The site on ClpS, the ATP-dependent Clp protease adapter protein from Pseudomonadota, posed a mixed chemical problem: a greasy, methionine-rich helical surface lay beside acidic side chains and a loop with exposed polar backbone. All structures and binding outcomes described here were computed, not measured.

Target sequence: MATRPFEDDGAILEAVKLPLKPPRRYQIVLLNDDFTPMDFVVEVLMRFFGMDEAKAVAVMMAVHTQGKGVCGVYSKEVAEMKVMQVNRYARENQHPLQCQMEIV

Starting binder, 66 residues: SEEEEDRRKIPGYVRFIRQARRELRRFGSLSPLIQRLLEEQEEKLRKVLRREGLPGEFDRLAEADQ

Folding the sequences together gives this model.
């Protein structure tokens, strides 16, 4: 039940006889900036999102050319954890890279 | 057309090239991966500019900010 209460819009479901709504999914994005080195972005994508190099490069280029790149789609709790881990890692390496989650 | 689509990619090529060249100036080198990508994007930009009759624009467009 932990994932369902965290994915609810704050409402407590009152009746167990009603169908529960599907879990909400969140996509994680990296945002472009002018200071984070490009190969650090590739490293983040490989390390935290399990991408191989070719995929990580494609997403990094999308970040740079389109302003953001999609890293993956996850449940709310998993997305929150990955966003926190990526942002912490970037700050530890003194980069302003921003990772955010968006409802899909 | 394919030519019009390639022309629309010029801003993306320019943004990538400028950022990679800025990184080269800041850090003195690029990783082998980023160096290879930079060379690929530069060749793509040169190719589009030649086709558009603007080969002399490469240096101006590829110039990083001050």
């Amino acid at each position: 039940m932990a994932t369902r209460p965290f994915e609810d819009d704050g409402a407590i479901l009152e009746a167990v006889k009603l169908p529960l709504k599907p879990p909400r999914r969140y996509q994680i994005v990296l945002l472009n900036d002018d200071f984070t080195p490009m190969d650090f972005v590739v490293e983040v994508l490989m390390r935290f999102f399990g991408m191989d190099e070719a995929k990580a490069v494609a997403v990094m280029m999308a970040v740079h050319t389109q302003g953001k790149g999609v890293c993956g789609v996850y449940s709310k709790e998993v997305a929150e954890m990955k966003v926190m881990q990526v942002n912490r890692y970037a700050r530890e390496n003194q980069h302003p890279l921003q990772c955010q989650m968006e409802i899909v | 057309s394919e030519e019009e689509e390639d022309r629309r990619k010029i801003p993306g090529y320019v943004r990538f090239i400028r950022q990679a060249r800025r990184e080269l100036r800041r850090f003195g080198s690029l990783s082998p991966l980023i160096q290879r990508l930079l060379e690929e994007q530069e060749e793509k930009l040169r190719k589009v500019l030649r086709r558009e009759g603007l080969p002399g624009e490469f240096d101006r467009l590829a110039e990083a900010d001050q």

On the binder's first helix, Phe16 lay against target Met38, Met60, Met61 and His64, while Arg15, Gln19, Glu23 and Arg26 hydrogen-bonded to the target's backbone. The second helix added hydrophobic contacts through Leu33, Ile34 and Leu37. Each step mutated the best design so far, called the template. Residues below are the binder's unless assigned to the target.

Step 1 made P11V, at a first-helix proline with no steady target contact. In its presence, predicted binding appeared greatly diminished, and no reliable bound pose emerged. The contacts did not explain the loss, though the proline may have shaped the helix locally.

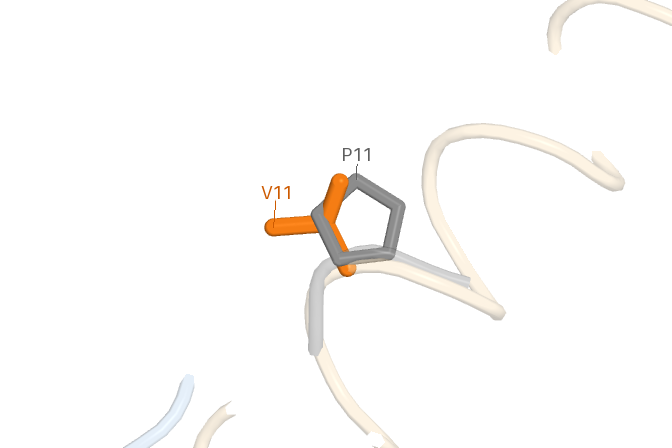
P11V overlaid on the template's pose, with the old side chain gray and the new one orange; target residues, blue in close-ups, are too distant to be drawn. The close-ups each come from a single predicted structure, whose polar contacts are dashed; the discussion ignores those that don't recur across predictions.

Step 2 combined A20E and F27A, where Ala20 had touched target Met38 and Phe27 had rested on target Pro37. Against the template, the pair was predicted to make a far poorer binder, with no dependable placement. A charge beside methionine or the loss of ring packing on proline could each have been responsible.

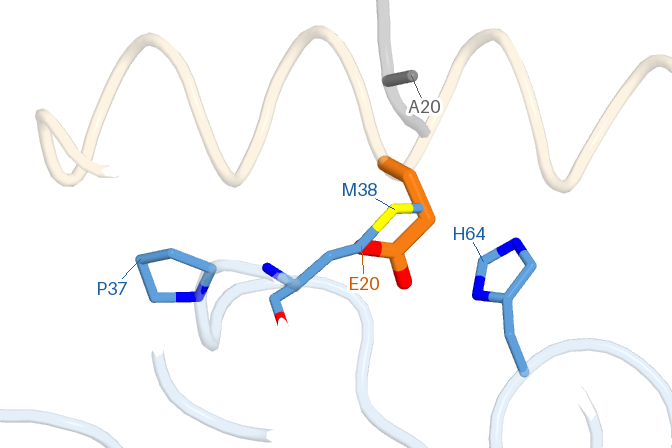
A20E overlaid on the template's pose, with target Pro37, Met38 and His64.

Step 3 introduced F16M and Q41L. Phe16 had met the target's methionine cluster and His64, and Gln41, on the second helix, had met target Met61. Predicted binding went up, and this variant became the template. Met16 kept target Met38, Met61 and His64 but released Met60, while Leu41 only grazed target Met61. Tyr13 reached target Thr65, and the hydrogen bonds of Arg15 and Gln19 moved to the backbone of target His64 and Thr36, respectively. A flexible chain may have fitted better than a ring, but this step alone could not separate the mutations.

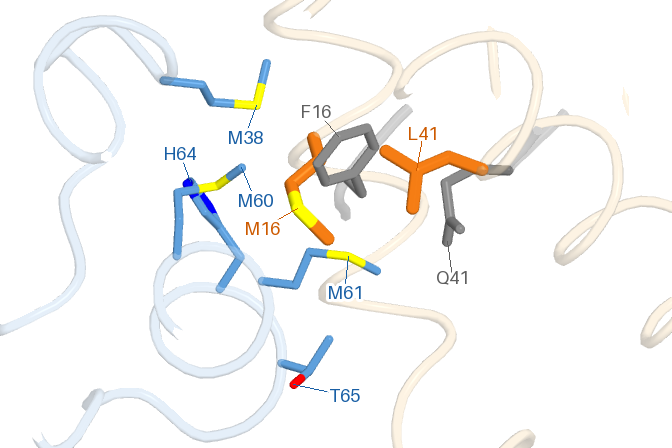
F16M and Q41L, with target Met38, Met60, Met61, His64 and Thr65.

Step 4 paired K9Q with L37T, replacing residues that had touched target Thr65 and Met61, respectively. Together they seemed to diminish modelled affinity. Gln9 hardly reached target Thr65, Thr37 met target Val57 and Met61, and both Met16 and Gln19 left target Met38. Thinner hydrophobic packing may have outweighed new backbone hydrogen bonds from Arg22 and Glu23.

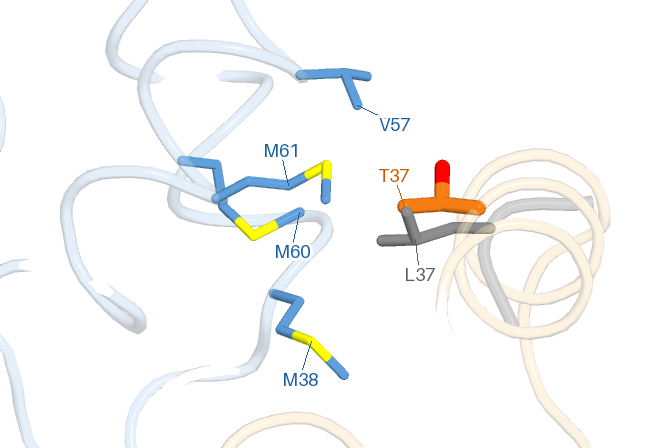
L37T, with target Met38, Val57, Met60 and Met61.

Step 5 made M16F alone, where methionine had contacted target Met38, Met61 and His64. The variant's predicted affinity decreased. The ring regained target Met60, but Leu33 lost target Val42. This comparison isolated a preference for methionine over phenylalanine, perhaps because the rigid ring altered how the helices were seated.

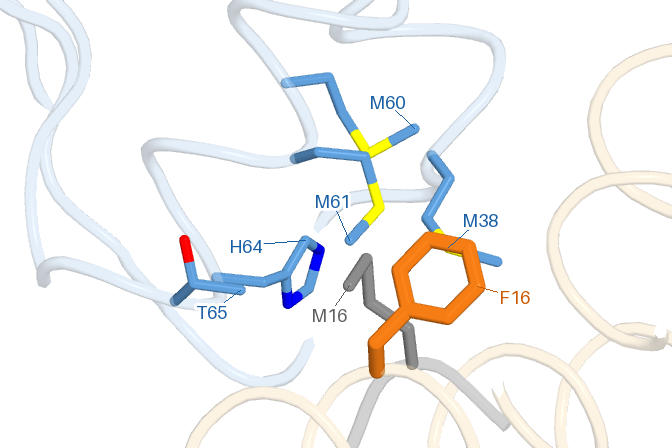
M16F, with target Met38, Met60, Met61, His64 and Thr65.

Step 6 brought Q19Y and R36H. Gln19 had bonded to the backbone of target Thr36 and touched target Met38, and Arg36 had formed a salt bridge with target Glu53. The variant's interface was predicted to bind far worse. Tyr19 bonded instead to the backbone of target Asp33 and lay against target Met38 and His64, while His36 found no lasting partner. Either the broken salt bridge or the bulky tyrosine could have been costly.

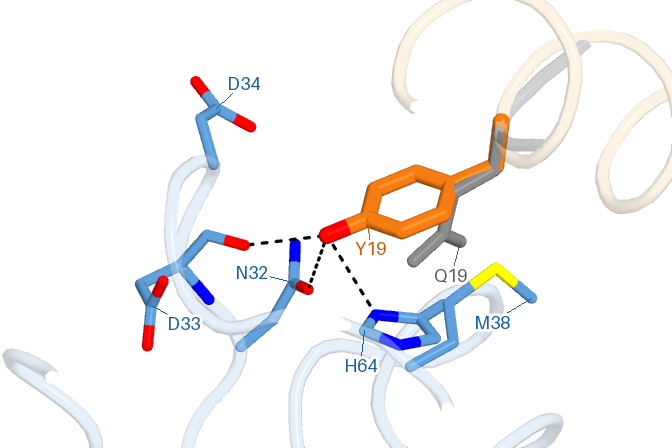
Q19Y with the old binder overlaid on the new pose, near target Asp33, Met38 and His64.

Step 7 joined G12A to M16F. Gly12 had brushed target His64 and Thr65, close to where Met16 met target Met38, Met61 and His64. With both present, computed binding appeared sharply diminished, and the binder could not be placed reliably. Because M16F alone had been milder, the added methyl group probably contributed, perhaps by crowding a close approach to the target.

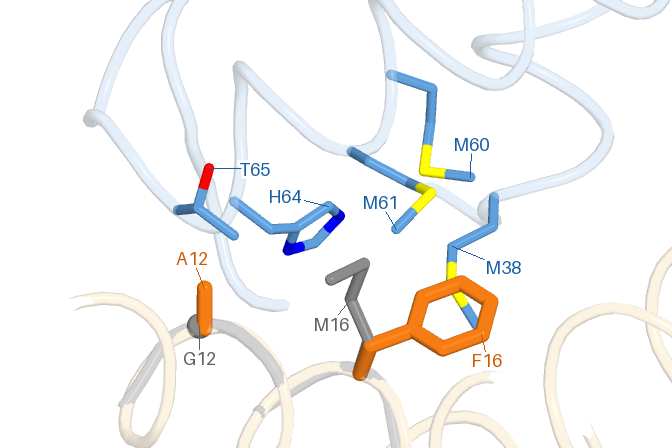
M16F and G12A overlaid on the template's pose, with target Met38, Met61, His64 and Thr65.

Step 8 applied M16S and L33K, changing the same methionine and a leucine that had covered target Val42, Glu53 and Val57. Relative to the template, they were predicted to leave a much poorer binder. No trustworthy pose remained, plausibly because both helices had traded hydrophobic contacts for polar side chains.

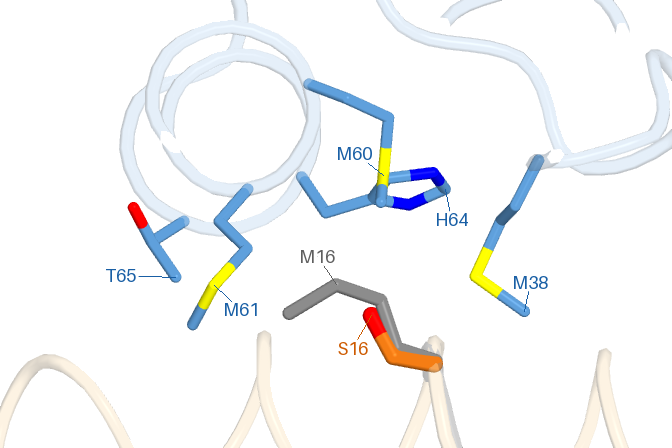
M16S overlaid on the template's pose, with target Met38, Met60, Met61 and His64.

Step 9 combined M16I with E43A. Met16 had sat against target Met38, Met61 and His64, whereas Glu43, on the second helix, had no steady target partner. Predicted binding went up markedly, and both mutations entered the template. Ile16 contacted target Met61, His64 and Thr65. Glu23 gained packing and a backbone hydrogen bond at target Met38, and Gln19 gained target His64 while losing its bond to target Thr36. A compact, branched side chain may have seated the helix better, although a contribution from helix-favoring Ala43 could not be excluded.

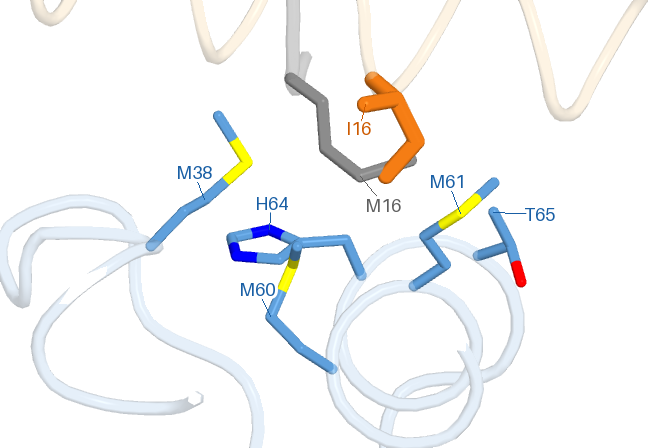
M16I, with target Met38, Met60, Met61, His64 and Thr65.

Step 10 made E23Q. Glu23 had lain against target Pro37 and Met38 and bonded to the latter's backbone. The mutation seemed to diminish predicted affinity. Gln23 kept those contacts and added a bond to the backbone of target Thr36, so the contacts did not explain the decline. Possibly a charged carboxylate was the stronger acceptor for a backbone NH.

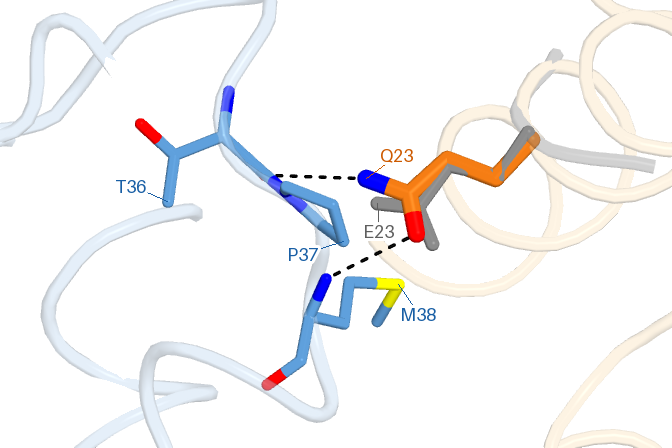
E23Q, with target Thr36, Pro37 and Met38.

Step 11 paired I16F with E23Q. Ile16 had touched target Met61, His64 and Thr65, and Glu23 had touched target Pro37 and Met38. The variant's computed affinity decreased steeply. Phe16 additionally reached target Met38 and Met60, while Gln23 lost its packing on target Met38 and Ser31 its packing on target Asp39. The drop exceeded that for E23Q alone, again suggesting that the ring fitted poorly despite its wider reach.

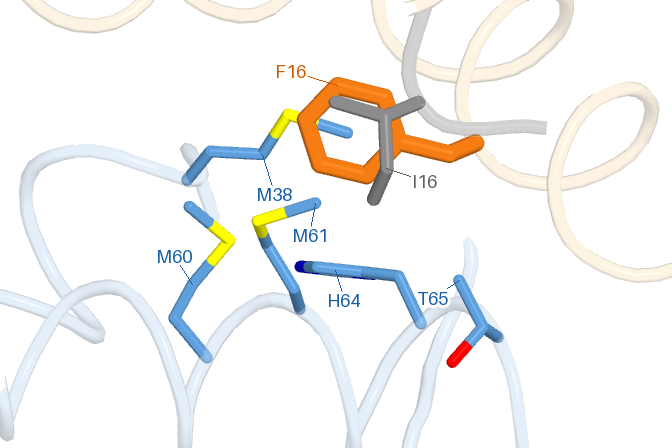
I16F, with target Met38, Met60, Met61, His64 and Thr65.

Step 12 combined E23Q, beside target Pro37 and Met38, with E52R, at a second-helix position lacking steady target contact. This interface was expected to bind worse. Gln23 again bonded to the backbone of target Thr36 and Met38, and Arg52 stayed unengaged, so the change at position 23 probably accounted for the result.

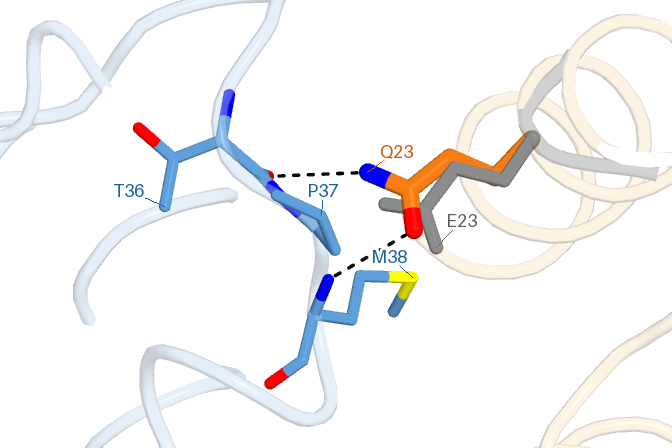
E23Q in the double variant, with target Thr36, Pro37 and Met38.

Step 13 made E2Q near the N-terminus, where glutamate had no stable hold on the target. In its presence, predicted binding appeared essentially unaffected, and the template was retained. Gln2 also stayed off the target, suggesting that this charge mattered little.

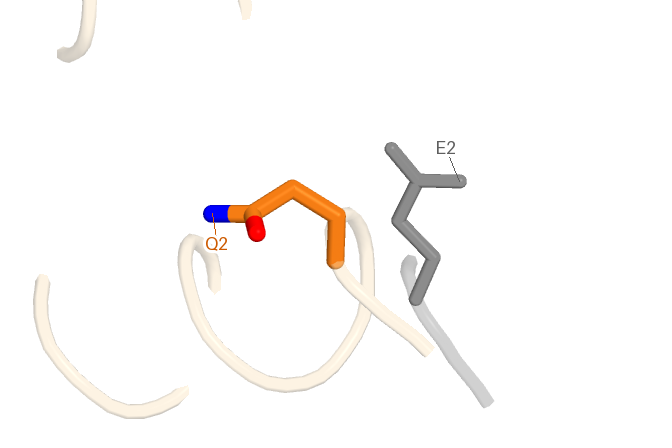
E2Q, with no target residue near enough to be drawn.

Step 14 again placed E23Q beside target Pro37 and Met38, now with G56S at a noncontacting third-helix position. Against the template, the result was predicted to be a poorer binder. Ser56 made no steady contact, Gln23 bonded as before, and Arg26 lost its bond to the backbone of target Phe35. Removing the carboxylate remained the simplest explanation.

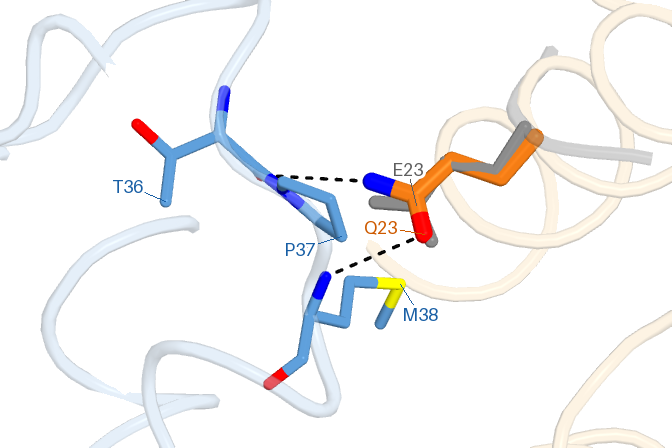
E23Q, shown beside target Thr36, Pro37 and Met38.

Step 15 introduced L33Y and L41I. Leu33 had lain across target Val42, Glu53 and Val57, and Leu41 against target Met61. Modelled binding went down sharply, leaving no credible pose. Tyrosine may have been too large for the valine patch, though branching at position 41 could also have hurt.

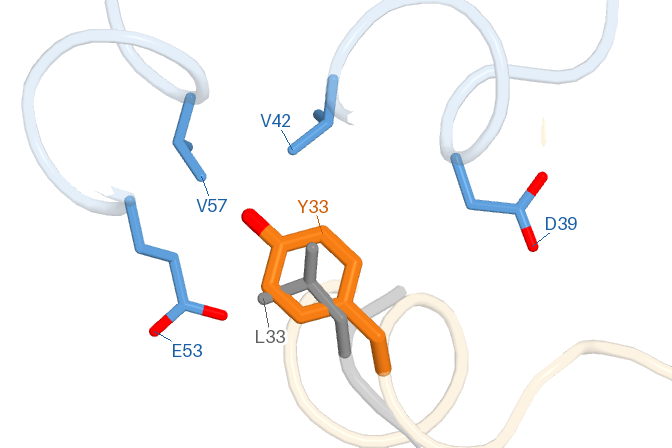
L33Y, with target Asp39, Val42, Glu53 and Val57.

Step 16 made L41Q, returning the leucine on target Met61 to the original glutamine. The mutation seemed to enhance predicted affinity and was carried into the template. Gln41 only skimmed target Met61, Ile16 gained target Met38, and Ser31 lost its packing on target Asp39. A polar residue may have suited this rim position and let Ile16 settle further, which also cast doubt on any benefit from Q41L in step 3.

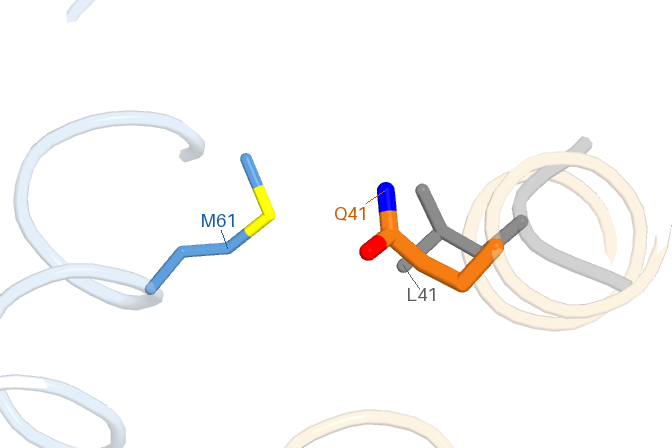
L41Q, with target Met61.

Step 17 combined I16S and Q19W. Ile16 had contacted target Met38, Met61, His64 and Thr65, while Gln19 had touched target Met38 and His64 and bonded to the backbone of target Asp34. The variant's predicted affinity decreased greatly, and its placement was uncertain. Serine probably left the methionines poorly covered, and tryptophan may not have fitted where a slender amide had.

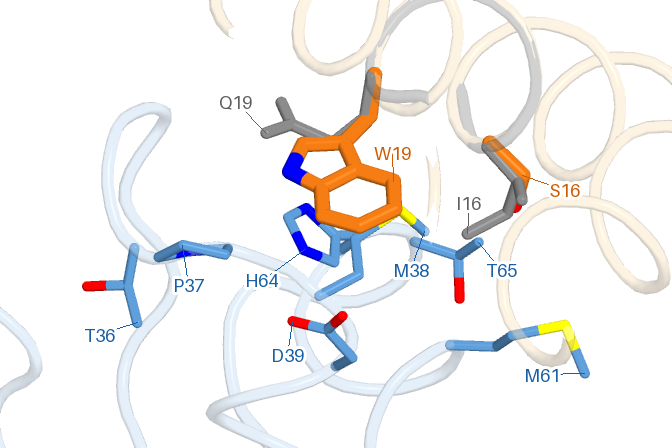
Q19W and I16S overlaid on the template's pose, with target Thr36, Met38, Met61 and His64.

Step 18 made E23Y, at the glutamate that had touched target Pro37 and bonded to the backbone of target Met38. The interface was predicted to bind far worse, with no well-defined pose. The aromatic ring presumably could not reproduce the carboxylate's hydrogen bond in the space available.

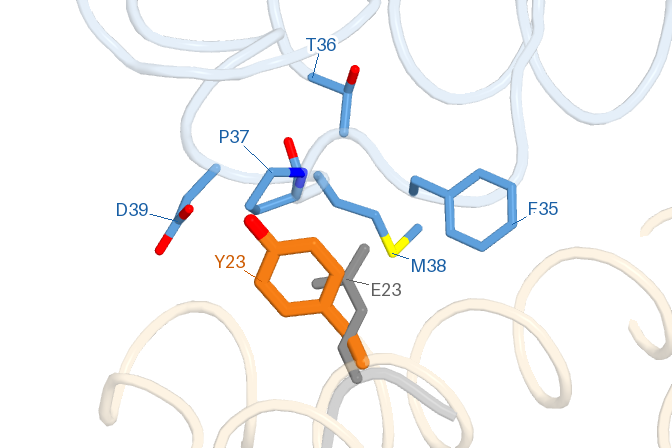
E23Y overlaid on the template's pose, with target Phe35 through Asp39.

Step 19 paired I16V with R26S. Ile16 had spanned target Met38, Met61, His64 and Thr65, and Arg26 had bonded to the backbone of target Phe35. With both present, computed binding appeared greatly diminished. Val16 made only glancing contact with target Met38, Met61 and Thr65, and Ser26 held nothing steadily. Both side chains were probably too short, though their shares of the loss were unresolved.

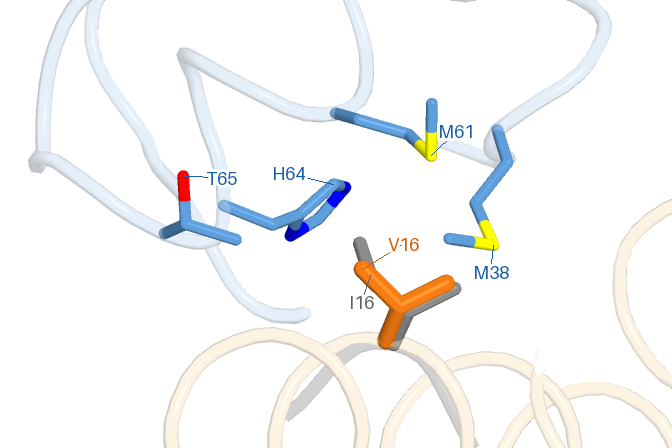
I16V, with target Met38, Met61, His64 and Thr65.

The best design overall came from step 16. It differed from the start only by F16I and E43A, had a confidently modelled interface, and was predicted to bind far better.

Final sequence: SEEEEDRRKIPGYVRIIRQARRELRRFGSLSPLIQRLLEEQEAKLRKVLRREGLPGEFDRLAEADQ

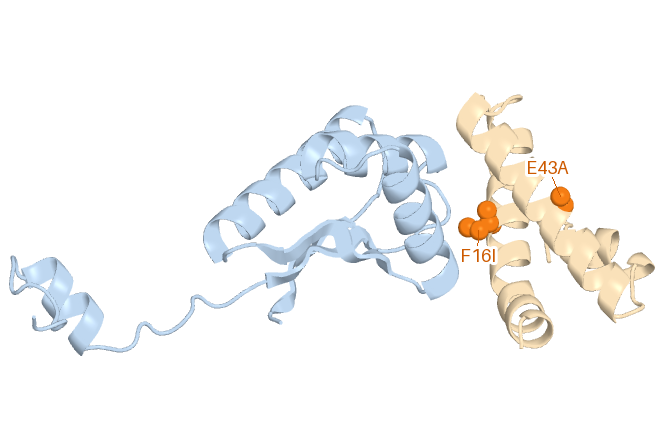
The final complex, with the target pale blue, the binder pale orange and the side chains that differ from the start as orange spheres.

The predictions favored a medium-sized hydrophobic side chain at position 16, best of all isoleucine, against target Met38, Met61, His64 and Thr65. Phenylalanine fared worse there, as did variants carrying valine or serine alongside other mutations. Along the same helix, they favored long polar side chains reaching the target's backbone: Gln19 to target Asp34, Glu23 to target Met38 and Arg26 to target Phe35. The evidence was clearest at position 23, where neither glutamine nor tyrosine matched glutamate.

The favored interface also kept Phe27 on target Pro37, Ser31 bonded to target Asp39, and aliphatic Leu33, Ile34 and Leu37 over the target's valines and methionines, although none of these was tested alone. Glutamine was preferred to leucine at position 41. The predictions argued against replacing Pro11 and, less directly, against enlarging Gly12, placing aromatics at 19 or 33, or putting polar groups at 20, 33 or 37. Additional contacts alone did not ensure better predicted binding.